User: The target is a DUF6673 domain-containing protein from Oscillospiraceae: MSLYKFGNFEIEFDPTDVAFVEKYEFAVTKYQERITTVSKEGKASEVMMRICDIFYDVFDSLFGKGTSKKMFGKTNSVDLCAKALKQLANGMNDYSKTLELLPKGTVGSSAKGKK

The starting minibinder is: DDDDDDDDEILNIIFAILDVLDAIFKNQQAQFKAIRRRRRGGGGDDEEADERYRRQLQQNLDQFQKIKDQNPDNPELRAEIEENMEKVRKKLKQ

This is the structural model for those sequences.
């Protein structure tokens, strides 16, 4: 088990849990697709808000509904969202060696679907 | 006009931040993919799998360099990019 901390927000997660790793990888892929297609129309503030919403969906999908509100409160900052997600990504990198220790067939053949 | 110039500057900074984050994720995705290939026996010998992984790492370096070249006047962003490129270079030496 590992502890994710961002400001006053704290949550335990298990980066050696196959279900969590698959959920994380799916969330990141969806994030990348949504950022690529985000509308750039309107004021900069409107574009930034759309981007923040994409980040909020990442955290809420990983840790449960309401997580992004606990993390960010009333603040809608792309920089803060990016920092929070980089911090999580760094935690997942630290466990890449732990993934090498898992039994064969645990990662890459998940129940969430086949490529 | 002044509002439009401020909006363009802000959005340029915002998307540069997102581009760095995307490059970080692509590097991580390459690592996870390489781990899964090793765990499953990869469908080839260890030398072929290592070559694929090393090519992916070089592509990630190229992506970071591209973002760095597109942002000549942002020293904080460039420092973050260089930190990430150093991590990739370190893996390429292994």
């Amino acid at each position: 088990m590992s502890l994710y901390k961002f400001g006053n927000f704290e949550i335990e997660f298990d980066p050696t849990d196959v279900a969590f790793v698959e959920k994380y990888e799916f969330a990141v892929t969806k994030y990348q697709e949504r950022i690529t297609t985000v509308s750039k129309e309107g004021k900069a503030s409107e574009v930034m808000m759309r981007i923040c919403d994409i980040f909020y969906d990442v955290f809420d999908s990983l840790f449960g509904k309401g997580t992004s509100k606990k993390m960010f409160g009333k603040t809608n900052s792309v920089d803060l969202c990016a920092k929070a997600l980089k911090q999580l990504a760094n935690g997942m990198n630290d466990y890449s060696k732990t993934l090498e220790l898992l039994p064969k067939g645990t990662v890459g053949s998940s129940a969430k679907g086949k490529k | 006009d002044d509002d439009d110039d401020d909006d363009d500057e802000i959005l340029n900074i915002i998307f540069a931040i997102l581009d760095v984050l995307d490059a970080i994720f692509k590097n991580q995705q390459a690592q996870f993919k390489a781990i899964r290939r090793r765990r499953r026996g990869g469908g080839g010998d260890d030398e072929e799998a290592d070559e694929r992984y090393r090519r992916q790492l070089q592509q990630n370096l190229d992506q970071f360099q591209k973002i760095k070249d597109q942002n000549p006047d942002n020293p904080e962003l460039r420092a973050e990019i260089e930190e990430n490129m150093e991590k990739v270079r370190k893996k390429l030496k292994q």

Where do they meet?

Reply: The binder's first helix lies along a mostly helical site, covering a hydrophobic stretch around target Tyr31, Met48 and Phe55 and reaching the acidic Glu25 and Glu100. Its third helix meets target Lys86. All structures and outcomes here come from computation, not experiment.

User: What happens in the first round, with Ile14 to Val, Phe15 to Ile and Leu21 to Glu?

Reply: On the first helix, Ile14 touches target Met48 and Val78, Phe15 meets target Val47 and Ile51, and Leu21 nestles against target Tyr31 and Phe55. The variant comes out far behind in the prediction. It docks differently, with Val14 on target Lys40 and Ile15 disengaged. A charge in Leu21's hydrophobic spot is a plausible cause.

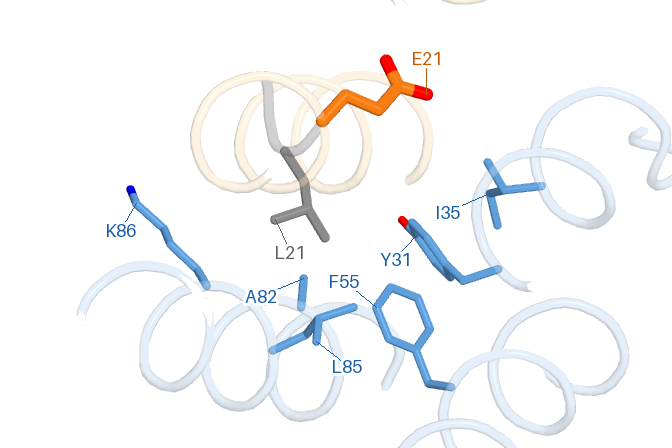
Leu21 to Glu near target Tyr31 and Phe55, with the old side chain gray, the new one orange and target residues blue. Here and below, any dashes link polar atoms that lie close in one sampled model; the text follows the consensus of the predictions, so the two can differ.

User: How about Asp7 to Val, Phe25 to Met and Arg40 to Tyr?

Reply: Asp7 touches target Ala44, Phe25 covers target Val28, Tyr31 and Leu85, and Arg40 has no steady partner. The prediction is about level, so the start remains the running best. Met25 keeps only target Val28, but binder Leu21 picks up target Leu85, perhaps compensating.

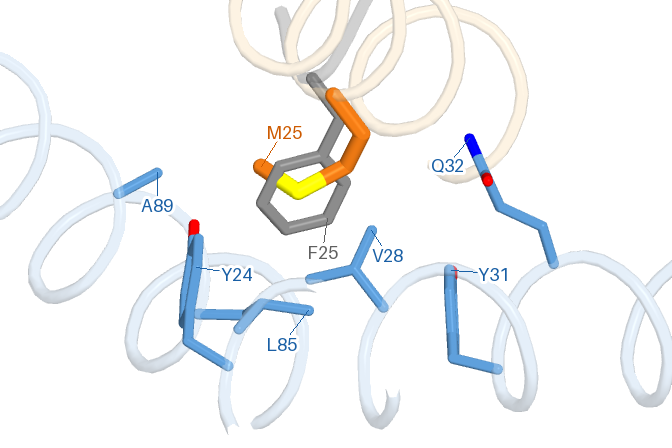
Phe25 to Met near target Val28, Tyr31 and Leu85.

User: And Asp7 to Glu, Asp8 to Glu and Arg40 to Ala?

Reply: Of these, only Asp7 contacts the target, at Ala44. Predicted binding is essentially unchanged, and nothing is kept. Glu7 adds a hydrogen bond to that alanine's backbone, which may be worth little at the interface's edge, where water competes.

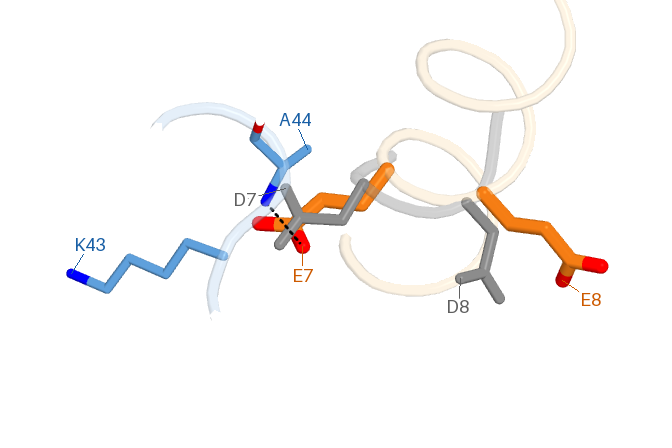
Asp7 to Glu and Asp8 to Glu beside target Lys43 and Ala44.

User: What about Leu21 to Ile, Ile24 to Leu and Phe32 to Tyr?

Reply: Leu21 sits against target Tyr31 and Phe55, Ile24 against target Lys86, and Phe32 against target Tyr24, Glu25 and Leu99. This is a much poorer predicted binder. No reliable placement emerges, so contacts cannot explain the loss, though even conservative swaps can upset a close fit.

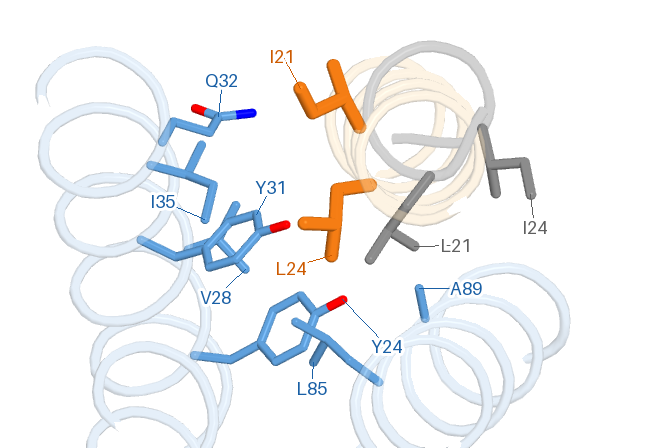
Leu21 to Ile and Ile24 to Leu with target Tyr31 and Leu85.

User: Leu21 to Trp, Arg38 to Lys and Arg39 to Gln?

Reply: Leu21 occupies the hydrophobic stretch, Arg38 forms a salt bridge with target Glu100, and Arg39 hydrogen-bonds to the target backbone at Glu100 and Leu102. In the prediction, this falls far behind. Trp21 retains only target Lys86, Lys38 loses the bridge, and Gln39 bonds to target Leu99's backbone. Tryptophan may be too bulky, though losing the arginines could also matter.

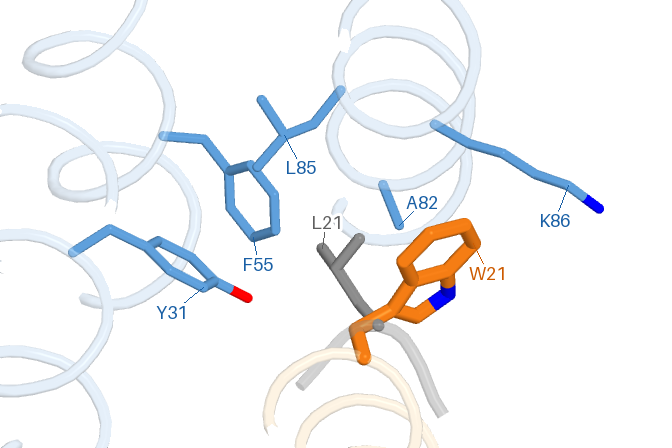
Leu21 to Trp among target Tyr31, Phe55 and Lys86.

User: What do Ile14 to Ala, Phe25 to Leu and Gln31 to Glu do?

Reply: Ile14 rests on target Met48 and Val78, Phe25 on target Val28, Tyr31 and Leu85, and Gln31 grazes target Asn93. The result is a better predicted binder and becomes the running best. Ala14 and Leu25 touch less, but binder Ile17, Leu18 and Leu21 gain target Asp79, Val78 and Leu85, respectively. Smaller side chains may let the helix settle, despite Glu31 nearing the like-charged target Glu100. No single mutation can take the credit.

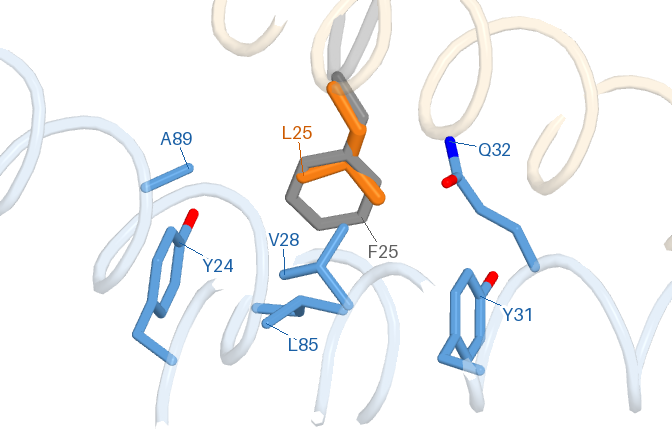
Phe25 to Leu near target Val28, Tyr31 and Leu85.

User: How about Phe15 to Ile, Ile35 to Leu and Gly42 to Tyr?

Reply: Phe15 touches target Val38, Lys40, Val47 and Ile51, binder Ile35 meets target Ser96 and Leu99, and Gly42 lies in a loop without steady contact. The prediction barely moves, and the running best stands. Leu35 keeps its partners, while Ile15 retains only target Lys40. The contacts don't explain why that costs so little.

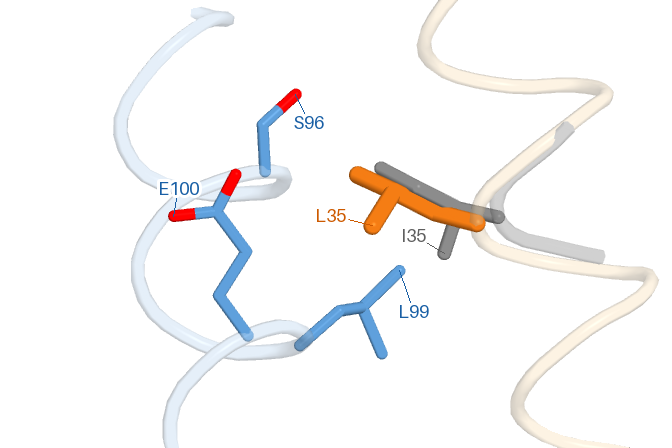
Ile35 to Leu beside target Ser96, Leu99 and Glu100.

User: And Ile10 to Leu, Gln28 to Trp and Gly42 to Ser?

Reply: Ile10 touches target Met48, Gly42 has no partner, and Gln28 hydrogen-bonds to target Tyr24, Asn93 and the Ala89 backbone. This round is roughly a predicted tie and is set aside. Leu10 loosens its contact, while Trp28 spreads over target Val21, Tyr24, Met92 and Leu99, possibly trading side-chain hydrogen bonds for comparable packing.

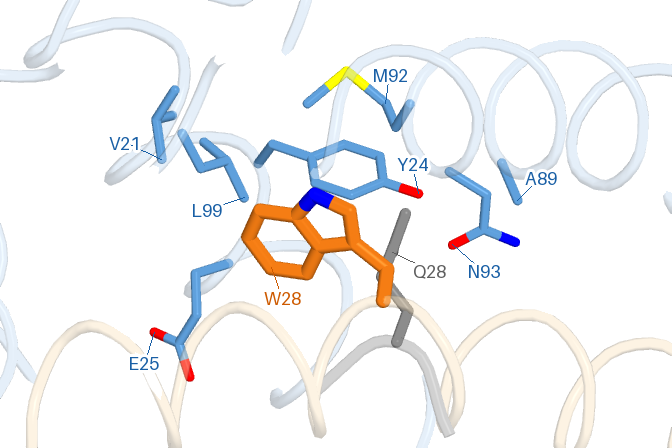
Gln28 to Trp among target Tyr24, Met92 and Asn93.

User: What follows from Leu21 to Phe, Arg39 to Ser and Glu80 to Asp?

Reply: Leu21 contacts target Tyr31, Phe55, Ala82, Leu85 and Lys86. Arg39 now bonds to target Leu99's backbone, and Glu80, on the third helix, pairs with target Lys86. The variant is a poorer predicted binder. Phe21 loses target Ala82, Ser39 shifts to target Gly108, and Asp80 keeps the salt bridge. The ring may fit less well than leucine, though its effect isn't isolated.

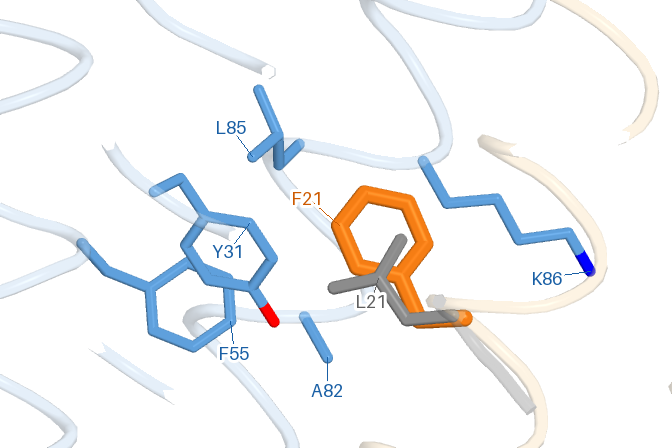
Leu21 to Phe among target Tyr31, Phe55 and Ala82.

User: Asp4 to Ser, Ala14 to Val and Ile35 to Val?

Reply: Asp4 has no steady partner, Ala14 touches target Met48, and binder Ile35 meets target Ser96 and Leu99. Predicted binding stays about the same, so none is carried forward. Val14 adds target Val78, and Val35 keeps its neighbors. With Val14 and Ile15 each tolerated on this background, Glu21 looks the likelier culprit in the first round.

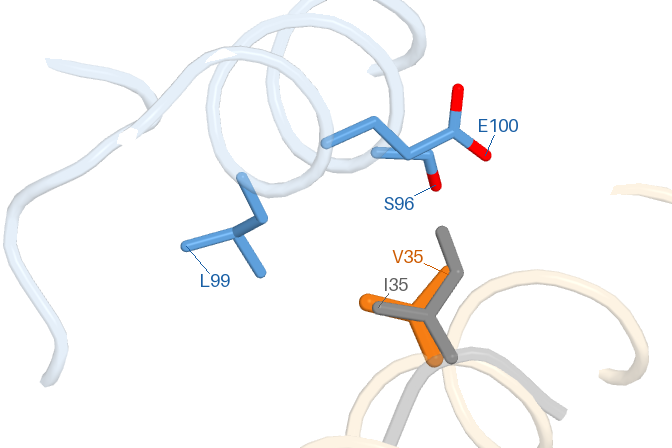
Ile35 to Val beside target Ser96, Leu99 and Glu100.

User: What about Ala34 to Val, Ile35 to Val and Lys68 to Tyr?

Reply: Only binder Ile35 touches the target, at Ser96 and Leu99; Ala34 and the second helix's Lys68 lack steady contacts. This comes out ahead in the prediction and becomes the running best. Val35 meets target Leu99 and Glu100, Glu31 reaches target Ser96, and Glu76 gains a salt bridge to target Lys83. Val35 also featured in the previous tie, so Val34 or Tyr68 may help indirectly, though neither engages the target.

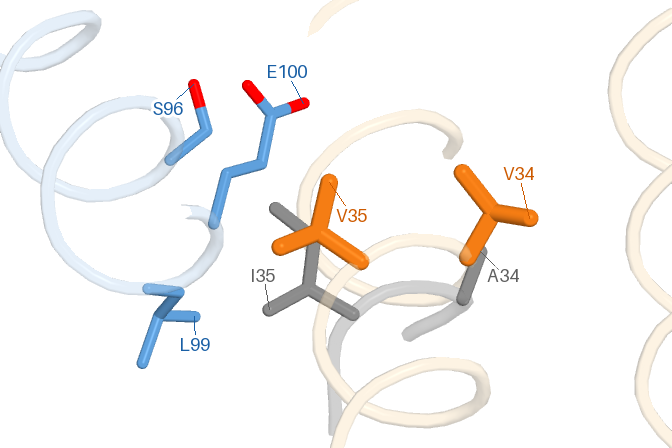
Ile35 to Val and Ala34 to Val near target Ser96, Leu99 and Glu100.

User: And Leu21 to Ile, Leu25 to Met and Gln28 to Lys?

Reply: Both leucines touch target Tyr31, and Gln28 hydrogen-bonds to target Tyr24 and Asn93. The prediction puts this far behind the running best. Ile21 and Met25 lose target Tyr31, Ile21 also leaves target Phe55, and Lys28 bonds to target Asn90 instead. Both rounds with Ile21 fare badly, suggesting that branching near the backbone suits this spot poorly.

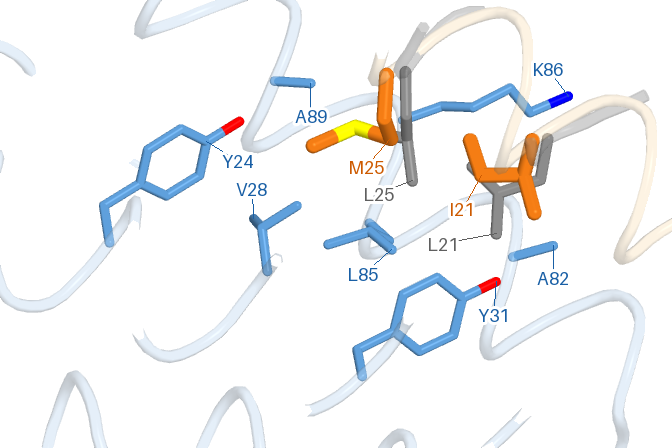
Leu21 to Ile and Leu25 to Met with target Val28, Tyr31 and Leu85.

User: How do Asp7 to Glu, Ile10 to Gln and Arg36 to Asn fare?

Reply: Asp7 touches target Ala44 and Ile10 target Met48, while Arg36 forms a salt bridge with target Glu25 and a hydrogen bond with target Tyr95. The mutations give a poorer predicted binder. Gln10 disengages, and Asn36 merely brushes target Leu99. Since Glu7 is tolerated earlier, one or both of those losses probably matter.

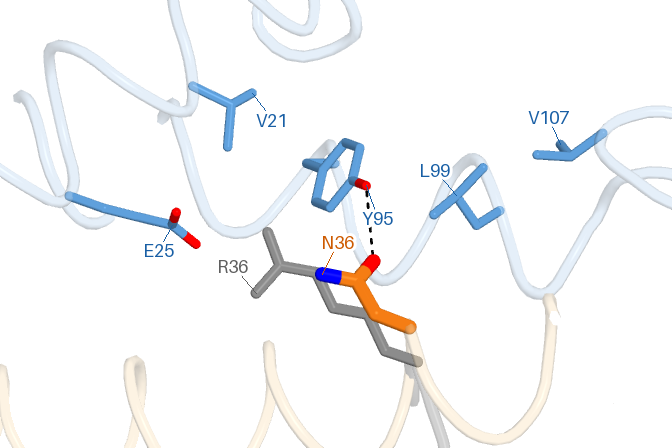
Arg36 to Asn near target Glu25, Tyr95 and Leu99.

User: What about Ile10 to Gln with Asp50 to Thr and Glu51 to Arg?

Reply: Ile10 rests on target Met48, and the two acids, on the second helix, have no steady target partner. The prediction is about even, leaving the running best in place. Here Gln10 keeps target Met48. That tolerance points to losing Arg36 as the previous round's likelier problem.

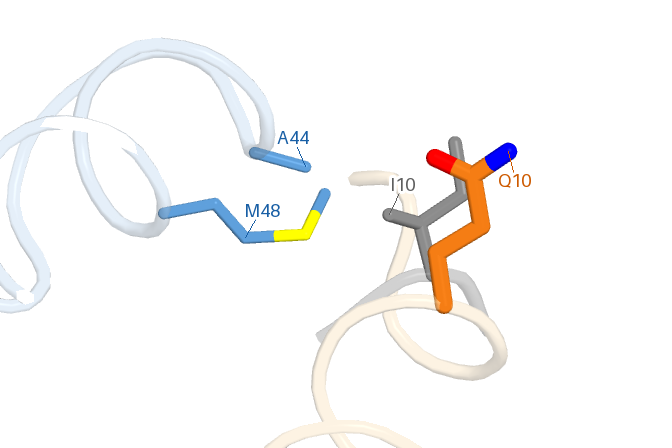
Ile10 to Gln beside target Ala44 and Met48.

User: Leu21 to Arg, Leu25 to Pro and Glu76 to Asp?

Reply: The leucines cover the patch around target Tyr31, and Glu76 pairs with target Lys83. This is a far poorer predicted binder, with no dependable docking to inspect. Arginine would put charge on a hydrophobic surface, and proline would probably disrupt the helix.

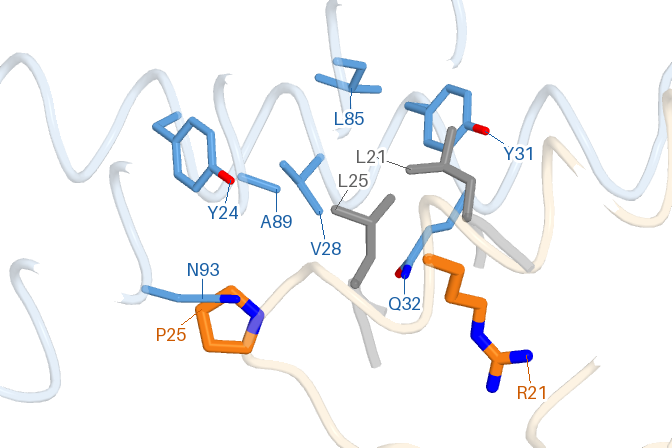
Leu21 to Arg and Leu25 to Pro with target Val28, Tyr31 and Leu85.

User: And Glu31 to Gln, Val88 to Ile and Lys91 to Met?

Reply: Glu31 touches target Ser96 near the acidic target Glu100; Val88 and Lys91, on the third helix, lack steady target contacts. The variant lands far behind in the prediction. Its placement is uncertain, so contacts offer no explanation. The starting design docks with Gln31, so the other mutations may disturb the binder's own packing.

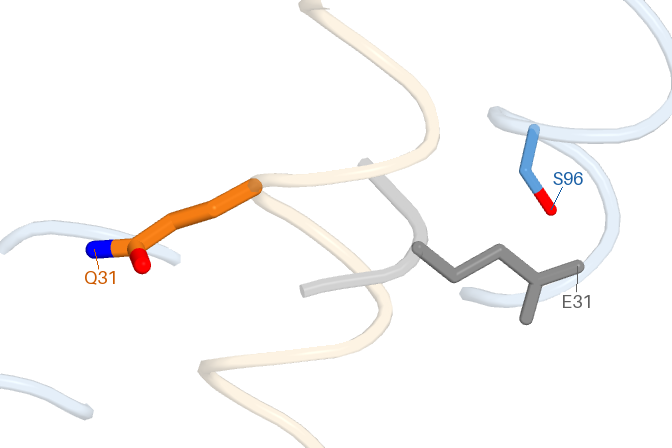
Glu31 to Gln beside target Ser96, with the variant laid onto the earlier design's pose.

User: Which design is best overall, and what does this target want?

Reply: The best predicted binder carries Ile14 to Ala, Phe25 to Leu, Gln31 to Glu, Ala34 to Val, Ile35 to Val and Lys68 to Tyr: DDDDDDDDEILNIAFAILDVLDAILKNQQAEFKVVRRRRRGGGGDDEEADERYRRQLQQNLDQFQKIYDQNPDNPELRAEIEENMEKVRKKLKQ

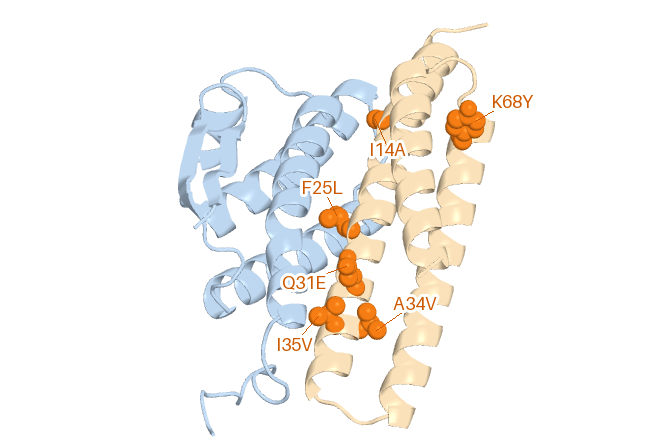
The final complex, with the target pale blue, the binder pale orange and side chains that differ from the start as orange spheres.

The predictions favor a long helix laying Leu18, Leu21 and Leu25 across the hydrophobic surface around target Tyr31 and Phe55. Binder position 21 looks the most demanding: every variant replacing its leucine falls behind, though always alongside other mutations. Modest hydrophobic side chains suit binder positions 14, 25 and 35, while 7, 10 and 15 allow some variation.

Around that core, the favored design has Gln28 hydrogen-bonding to target Tyr24 and Asn93, Arg36 pairing with target Glu25, and Glu76 and Glu80 facing target Lys83 and Lys86. The predictions argue against charge, extra bulk or altered branching at binder position 21, proline in the contact helix, and giving up Arg36. They also suggest caution with third-helix changes, even away from the interface.